Side-chain swaps in a minibinder against a bacterial exosortase system-associated protein

The target is a bacterial exosortase system-associated protein of the TIGR04073 family.

Target sequence: MKIPRQYVIVFFTVFMMFSAQYANAYSAADKSLRGLAGMTTGVLEIPGNMVKESQAQGPAIGIPMGLAIGLGMTVTRTLVGVYEFLSAPFPLPAGFRPILKPEYPWDYFK

Starting binder sequence: GLRRFHRRLKRSLLRHMRELVEILRGSPLIAILLRAVEINIEKLEESRDTMREIRREAGPEGYDRAKFIEDELDFEIDVLKAIREIILQ

Structure prediction before any mutation:
């Protein structure tokens, strides 16, 4: 028996809505989602930094610089993501605040 | 154990980085690499300092988890600083 994708999406949406009731800014659910995102999409640091640096310095410099920065940050985002996911029930740091900027790897593309 | 793995990884990575830096030394890419390494060190030191604060704020229940991540970030910083030294030779 397979669970349809739309029910999985609805379940996580409802779970996130209930979890937000416990905190105005950040919650244990936010920390667990950030952790999962960092663990699974940490490689987005590479194209994200390429875009960021290209916008700041032009593509000729920004693309190679962003690639180099992103390779290092992929490892860092993944390690911090493991911490945030495994320690999600605990308010460490206080208020469940993010450790890395941007909060999610895909925020580079906003 | 983990310390032996870290030593082998660092040794292997630095060997490959020496070769790469030698190839790039005469090109403008070496300056880009140096700046990117410096930016990564800065970002990692900020994150490591945050984990250190978490470790100090945590009671016994959170200390070991925060310390583990702090130590892994310290290792990554150590490797990046060694790469910077290779570039600056």
């Amino acid at each position: 028996m397979k669970i349809p994708r739309q029910y999985v999406i609805v379940f996580f949406t409802v779970f996130m809505m209930f979890s937000a009731q416990y905190a105005n800014a950040y919650s244990a659910a936010d920390k667990s989602l950030r952790g999962l995102a960092g663990m699974t999409t940490g490689v987005l640091e590479i194209p994200g930094n390429m875009v960021k640096e290209s916008q700041a310095q032009g593509p000729a410099i920004g693309i190679p610089m962003g690639l180099a920065i992103g390779l290092g940050m992929t490892v860092t985002r993944t390690l911090v993501g493991v911490y945030e996911f495994l320690s999600a029930p605990f308010p460490l740091p206080a208020g469940f605040r993010p450790i890395l900027k941007p909060e999610y790897p895909w925020d580079y593309f906003k | 154990g983990l310390r032996r793995f870290h030593r082998r990884l660092k040794r292997s990575l630095l060997r490959h980085m020496r070769e790469l830096v030698e190839i790039l030394r005469g090109s403008p890419l070496i300056a880009i690499l140096l700046r990117a390494v410096e930016i990564n060190i800065e970002k990692l030191e900020e994150s490591r300092d945050t984990m250190r604060e978490i470790r100090r704020e945590a009671g016994p229940e959170g200390y070991d988890r925060a310390k583990f991540i702090e130590d892994e970030l310290d290792f990554e910083i150590d490797v990046l600083k060694a790469i910077r030294e290779i570039i600056l030779q």

Every structure and binding effect described here is a computed prediction, at best a reasonable guess, and none has been measured.

1. What happens when the starting binder takes I to K at position 54 and I to M at position 69? Result: Predicted affinity falls. The swaps lie in helices 2 and 3, respectively, but neither design has a reliable placement on the target, so contacts cannot explain the difference. The starting design remains the incumbent.

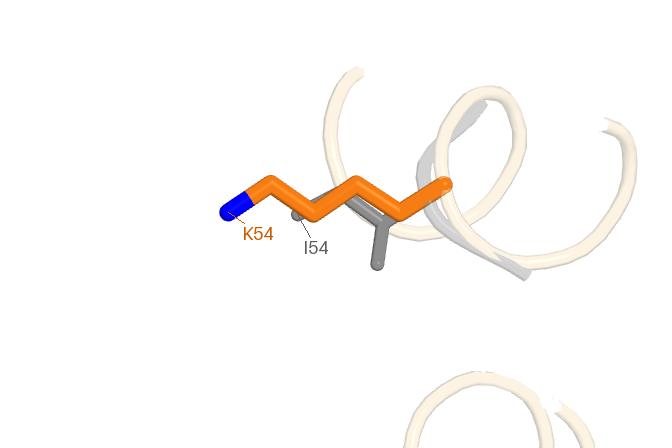
I to K at position 54, with the old binder laid onto the new pose; old side chains are gray, new ones orange and target residues blue, though none is near enough to appear here. These views use one predicted model apiece and draw its polar contacts as dashes; a bond that most other predictions lack is treated as absent in the text.

2. How does N to I at position 40, in helix 2, fare? Result: The mutant comes out behind in the prediction. It gives up an amide capable of hydrogen bonding, which may matter, although both poses are too uncertain to identify a partner.

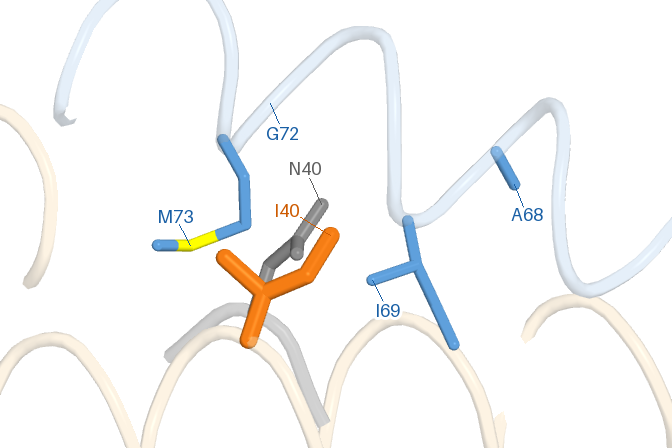
N to I at position 40, with target A68, I69, G72 and M73.

3. What does R to Y at position 35 do? Result: Computed binding goes down. An aromatic ring replaces a flexible, positive side chain on helix 2, and the binder still lacks a dependable pose from which to infer a cause.

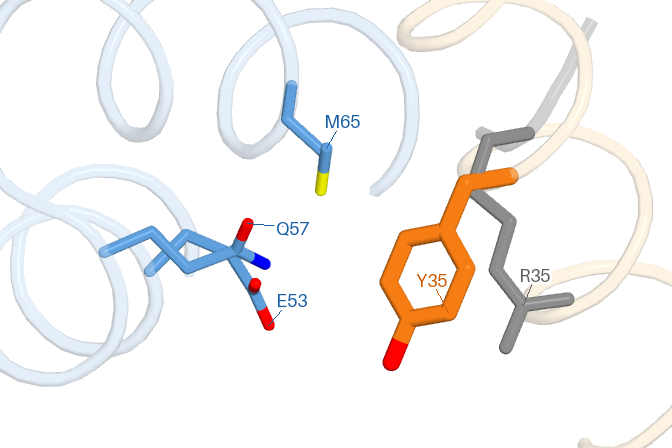
R to Y at position 35, with target E53, Q57 and M65.

4. What follows from L to W at position 29 together with I to Y at position 54? Result: The pair is disfavored by the calculation. Adding these large aromatics to helix 2 leaves the docking unresolved, and their effects cannot be separated.

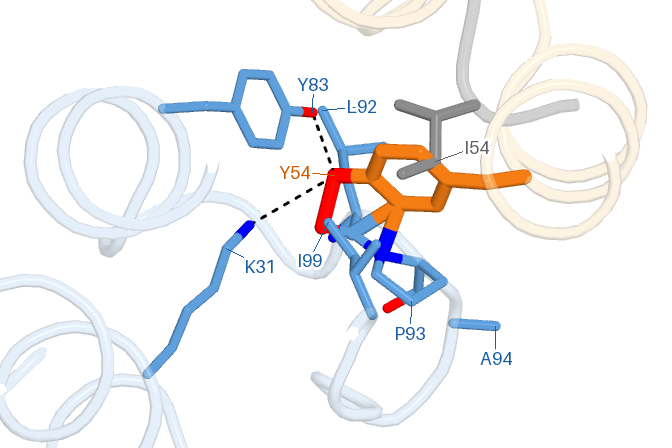
I to Y at position 54, with target residues including Y83, L92 and P93.

5. How does G to V at position 62, in helix 3, compare with the incumbent? Result: Predicted affinity rises sharply. The previously uncertain complex now has a well-defined pose, with valine resting against target Y83, F90 and L92. Glycine has no side chain to offer these hydrophobic residues, so valine plausibly supplies an anchor by burying nonpolar surface. This mutant becomes the incumbent.

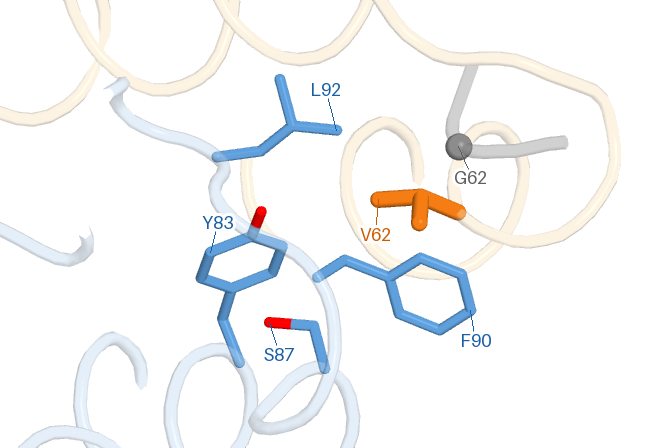
G to V at position 62, with target Y83, S87, F90 and L92.

6. What is the effect of L to K at position 33 with E to H at position 76? Result: The swaps are predicted to weaken binding greatly. In the incumbent, binder L33 on helix 2 grazes target A68, while binder E76 on helix 3 lies against target V75 and hydrogen bonds to target T76. The mutant cannot be placed reliably. Disturbing that bond or putting a charge near the alanine could each contribute.

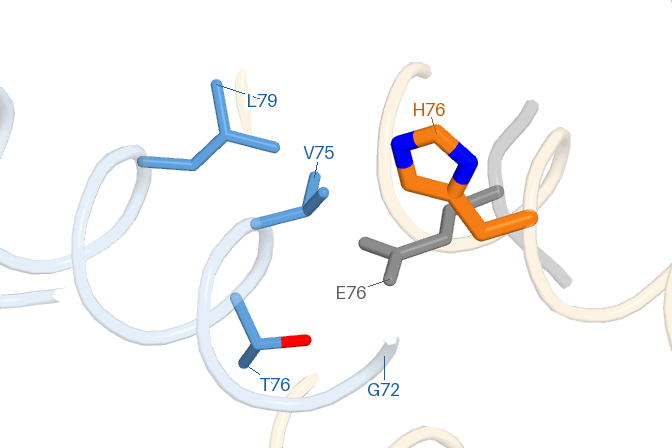
E to H at position 76, with target G72, V75, T76 and L79.

7. What about N to H at position 40 with E to S at position 76? Result: Computed binding drops steeply, and the pose becomes uncertain. The incumbent's N40 hydrogen bonds to the backbone of target A68 and touches target I69. Histidine may not reproduce that geometry, and serine may be too short to reach target T76 as glutamate does.

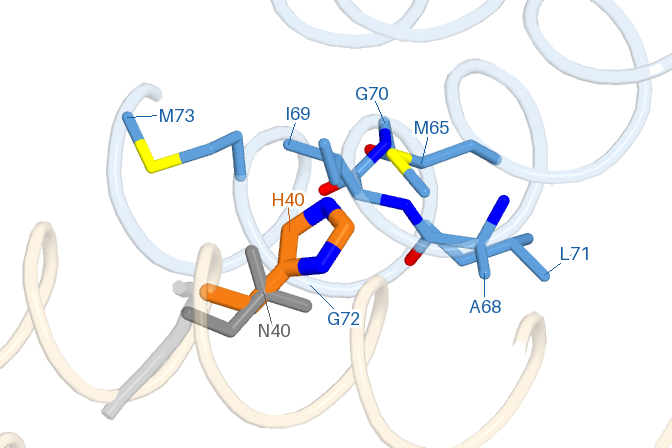
N to H at position 40, overlaid on the earlier pose near target A68, I69, G72 and M73.

8. Where do I to L at position 54 and A to V at position 58 leave the design? Result: It comes out far behind in the prediction. Binder I54 nestles against target Y83, L92 and P93, and the binder's loop residue A58 just brushes L92. The mutant has no trustworthy placement. Both swaps are hydrophobic, which suggests a problem of shape, either altered branching at 54 or added bulk in the loop.

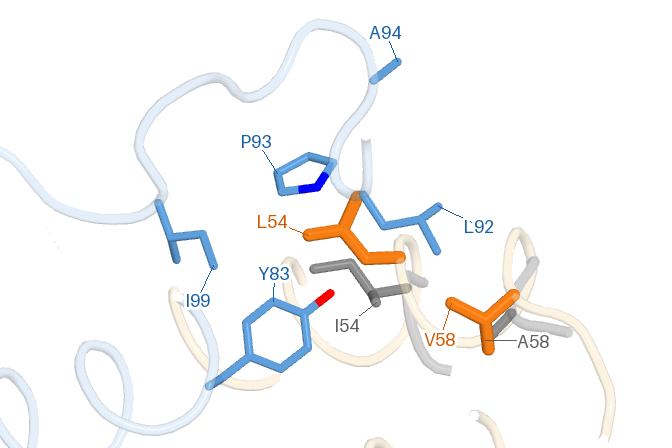
I to L at position 54 and A to V at position 58, overlaid on the earlier pose near target Y83, L92 and P93.

9. What does E to K at position 76 do by itself? Result: Predicted affinity falls sharply. Glutamate's contact with target V75 and hydrogen bond to target T76 give way to an unresolved complex. This lone swap shows that the position matters in the calculation, perhaps because glutamate can accept a hydrogen bond and a charged lysine side chain cannot.

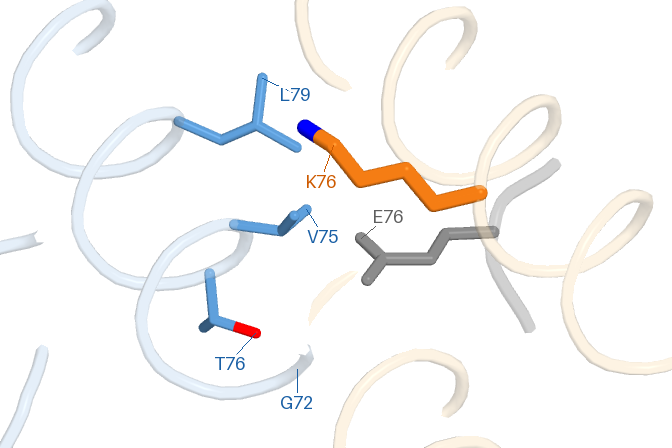
E to K at position 76, with target G72, V75, T76 and L79.

10. How do I to V at position 39 and R to V at position 65 fare together? Result: They are predicted to strengthen binding. On helix 2, V39 keeps isoleucine's contact with target I69. On helix 3, V65 loses arginine's hydrogen bond to the backbone of target L86, but still touches that leucine and now meets target Y83. A compact nonpolar group may suit this patch better, although neither swap is tested alone. Both pass into the new incumbent.

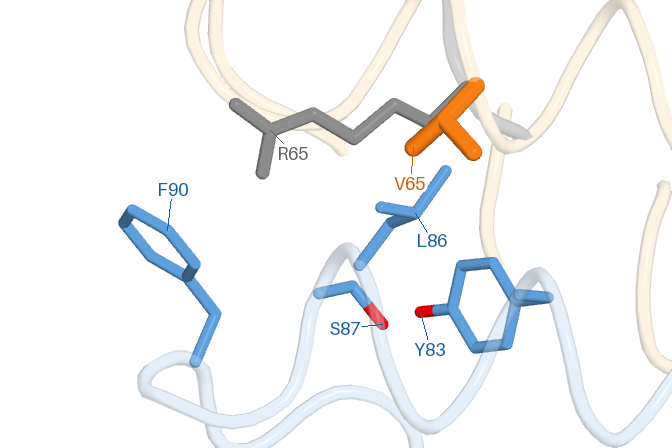
R to V at position 65, with target Y83, L86, S87 and F90.

11. What comes of A to V at position 58 with L to N at position 73? Result: The mutant is strongly disfavored by the calculation and has no settled pose. The incumbent's L73, on helix 3, sits against target T76 and L79, where polar asparagine would probably pack less well. Valine at 58, beside target L92, also appears in mutant 8 and may share the blame.

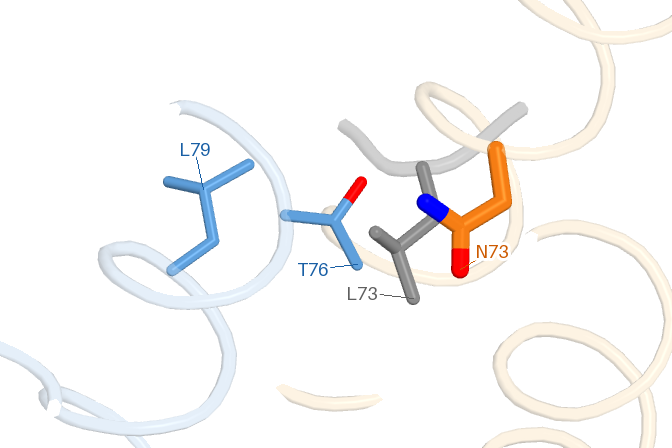
L to N at position 73, with target T76 and L79.

12. What happens with E to D at position 38 and N to Q at position 40? Result: Computed binding goes down a long way. Neither acid at 38, on helix 2, contacts the target consistently. Glutamine at 40 meets target G72 in place of the backbone bond to target A68 and the contact with target I69. Binder A36, K43 and L73 also lose their respective contacts with target A68, M73 and L79, suggesting that the longer amide may shift the binder.

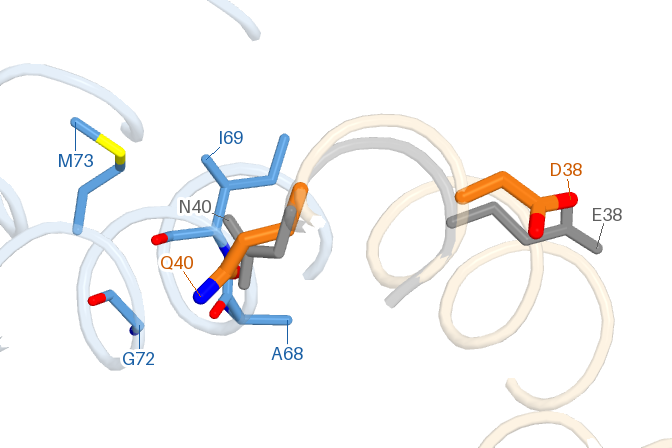
N to Q at position 40 and E to D at position 38, with target A68, I69, G72 and M73.

13. How does the design respond to V to W at position 62 and L to F at position 73? Result: Predicted affinity drops heavily, and the docking becomes unreliable. Binder V62 fits against target Y83, F90 and L92, and binder L73 against target T76 and L79. Aromatic rings may be too bulky for one or both sites.

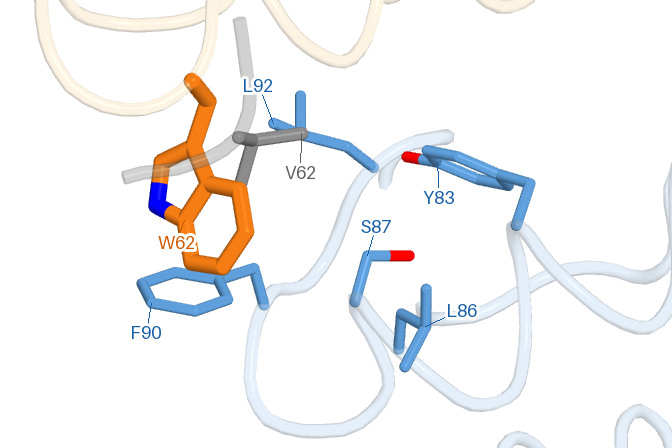
V to W at position 62, overlaid on the earlier pose near target Y83, F90 and L92.

14. What is the outcome of L to V at position 44 and M to E at position 51, both in helix 2? Result: The mutant comes out ahead in the prediction. Valine only skims target T76, which leucine packed against, while glutamate keeps methionine's contact with target Y83. These contacts do not explain the gain. The mutant becomes the incumbent, carrying both swaps forward.

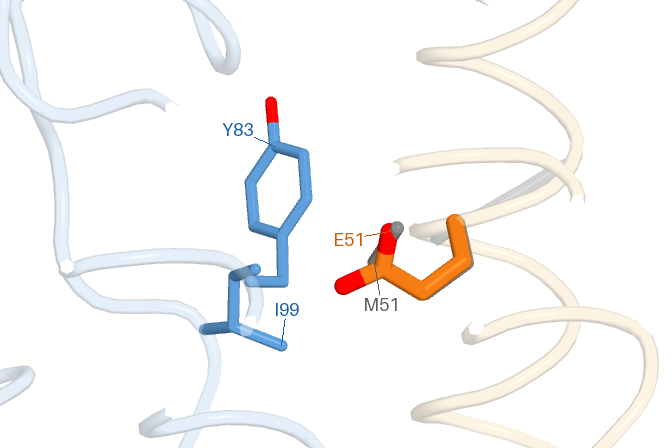
M to E at position 51, with target Y83 and I99.

15. What do L to V at position 33 and A to M at position 58 bring? Result: They are predicted to weaken binding substantially. The original residues make only glancing contact with target A68 and L92, respectively, yet the mutant loses its clear placement. Such light contacts explain little, though a larger residue at 58 again accompanies a loss.

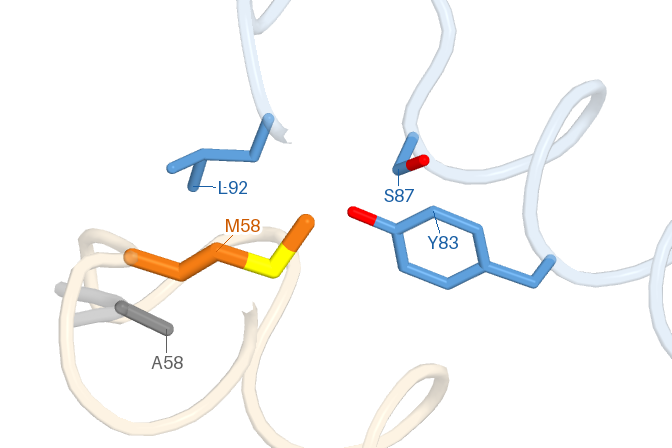
A to M at position 58, overlaid on the earlier pose near target Y83, S87 and L92.

16. How does A to W at position 36 with E to V at position 76 compare? Result: It falls far behind in the prediction, with no dependable pose. Binder A36, on helix 2, lies directly against target A68, where tryptophan may not fit. Valine's side chain also cannot replace glutamate's hydrogen bond to target T76.

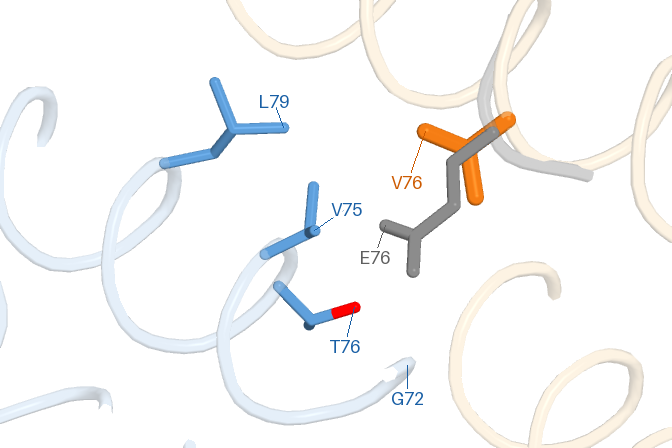
E to V at position 76, overlaid on the earlier pose near target G72, V75, T76 and L79.

17. What follows from E to A at position 51 and I to W at position 69? Result: Computed binding goes down sharply. Alanine loses glutamate's contact with target Y83. Tryptophan keeps isoleucine's contacts with target L79 and Y83, but trades target V82 for V80 and I99. Meanwhile binder V62 parts from target Y83, and binder L73 from target T76. The large ring may gain its new partners by displacing its neighbors, though the swap at 51 could also contribute.

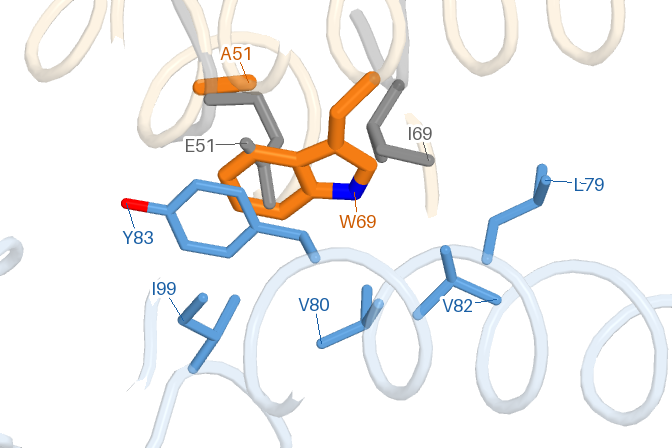
I to W at position 69 and E to A at position 51, with target L79, V80, V82, Y83 and I99.

18. What is the effect of A to L at position 36 with E to F at position 57, both in helix 2? Result: The pair is heavily disfavored by the calculation, and the pose is again uncertain. Leucine may crowd target A68 where alanine fits, consistent with mutant 16. Binder E57 only brushes target L92, but a cost from phenylalanine cannot be excluded.

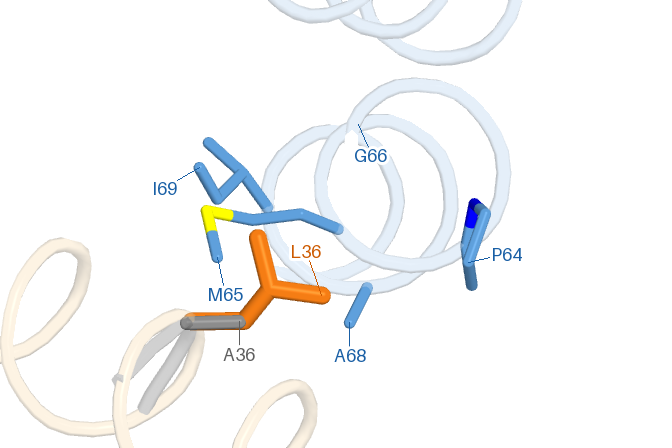
A to L at position 36, overlaid on the earlier pose near target P64, M65, A68 and I69.

The best design is mutant 14, far ahead of the start in the prediction and with a confidently modelled interface. It carries I to V at position 39, L to V at position 44, M to E at position 51, G to V at position 62 and R to V at position 65.

Its sequence: GLRRFHRRLKRSLLRHMRELVEILRGSPLIAILLRAVEVNIEKVEESRDTEREIRREAGPEVYDVAKFIEDELDFEIDVLKAIREIILQ

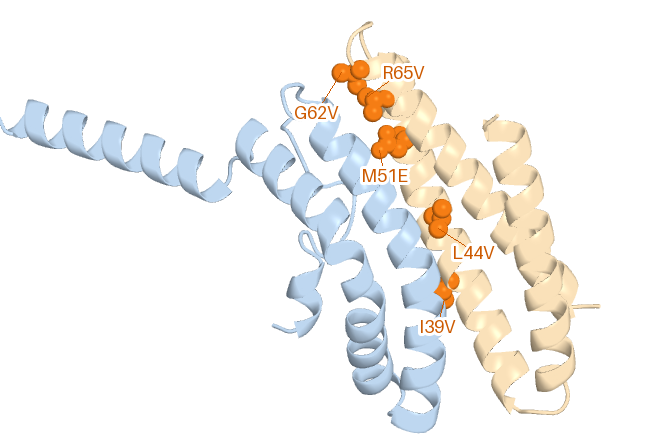
The whole final complex, with the target pale blue, the binder pale orange and side chains that differ from the start as orange spheres.

The predictions favor a binder that covers this target's largely hydrophobic helical surface with modestly sized nonpolar side chains from helices 2 and 3. The clearest preference is for valine over glycine at binder position 62, against target Y83, F90 and L92. Binder I54, V65, A66 and I69 gather around the same tyrosine, and binder L73 continues the packing to target T76 and L79. Farther along, binder L29, I32, A36 and V39 cover the stretch from target I61 to I69.

The calculation also favors keeping two polar side chains: asparagine at binder position 40, bonded to the backbone of target A68, and glutamate at 76, bonded to target T76. Every mutant that replaces either has lower predicted affinity, including a lone swap at each site.

The predictions argue against enlarging the binder's alanines at 36 and 58, placing aromatics at 62, 69 or 73, and replacing its L33, I54 or L73. These cautions come from paired swaps and are less certain, but together they suggest that a side chain's fit matters here as well as its hydrophobicity.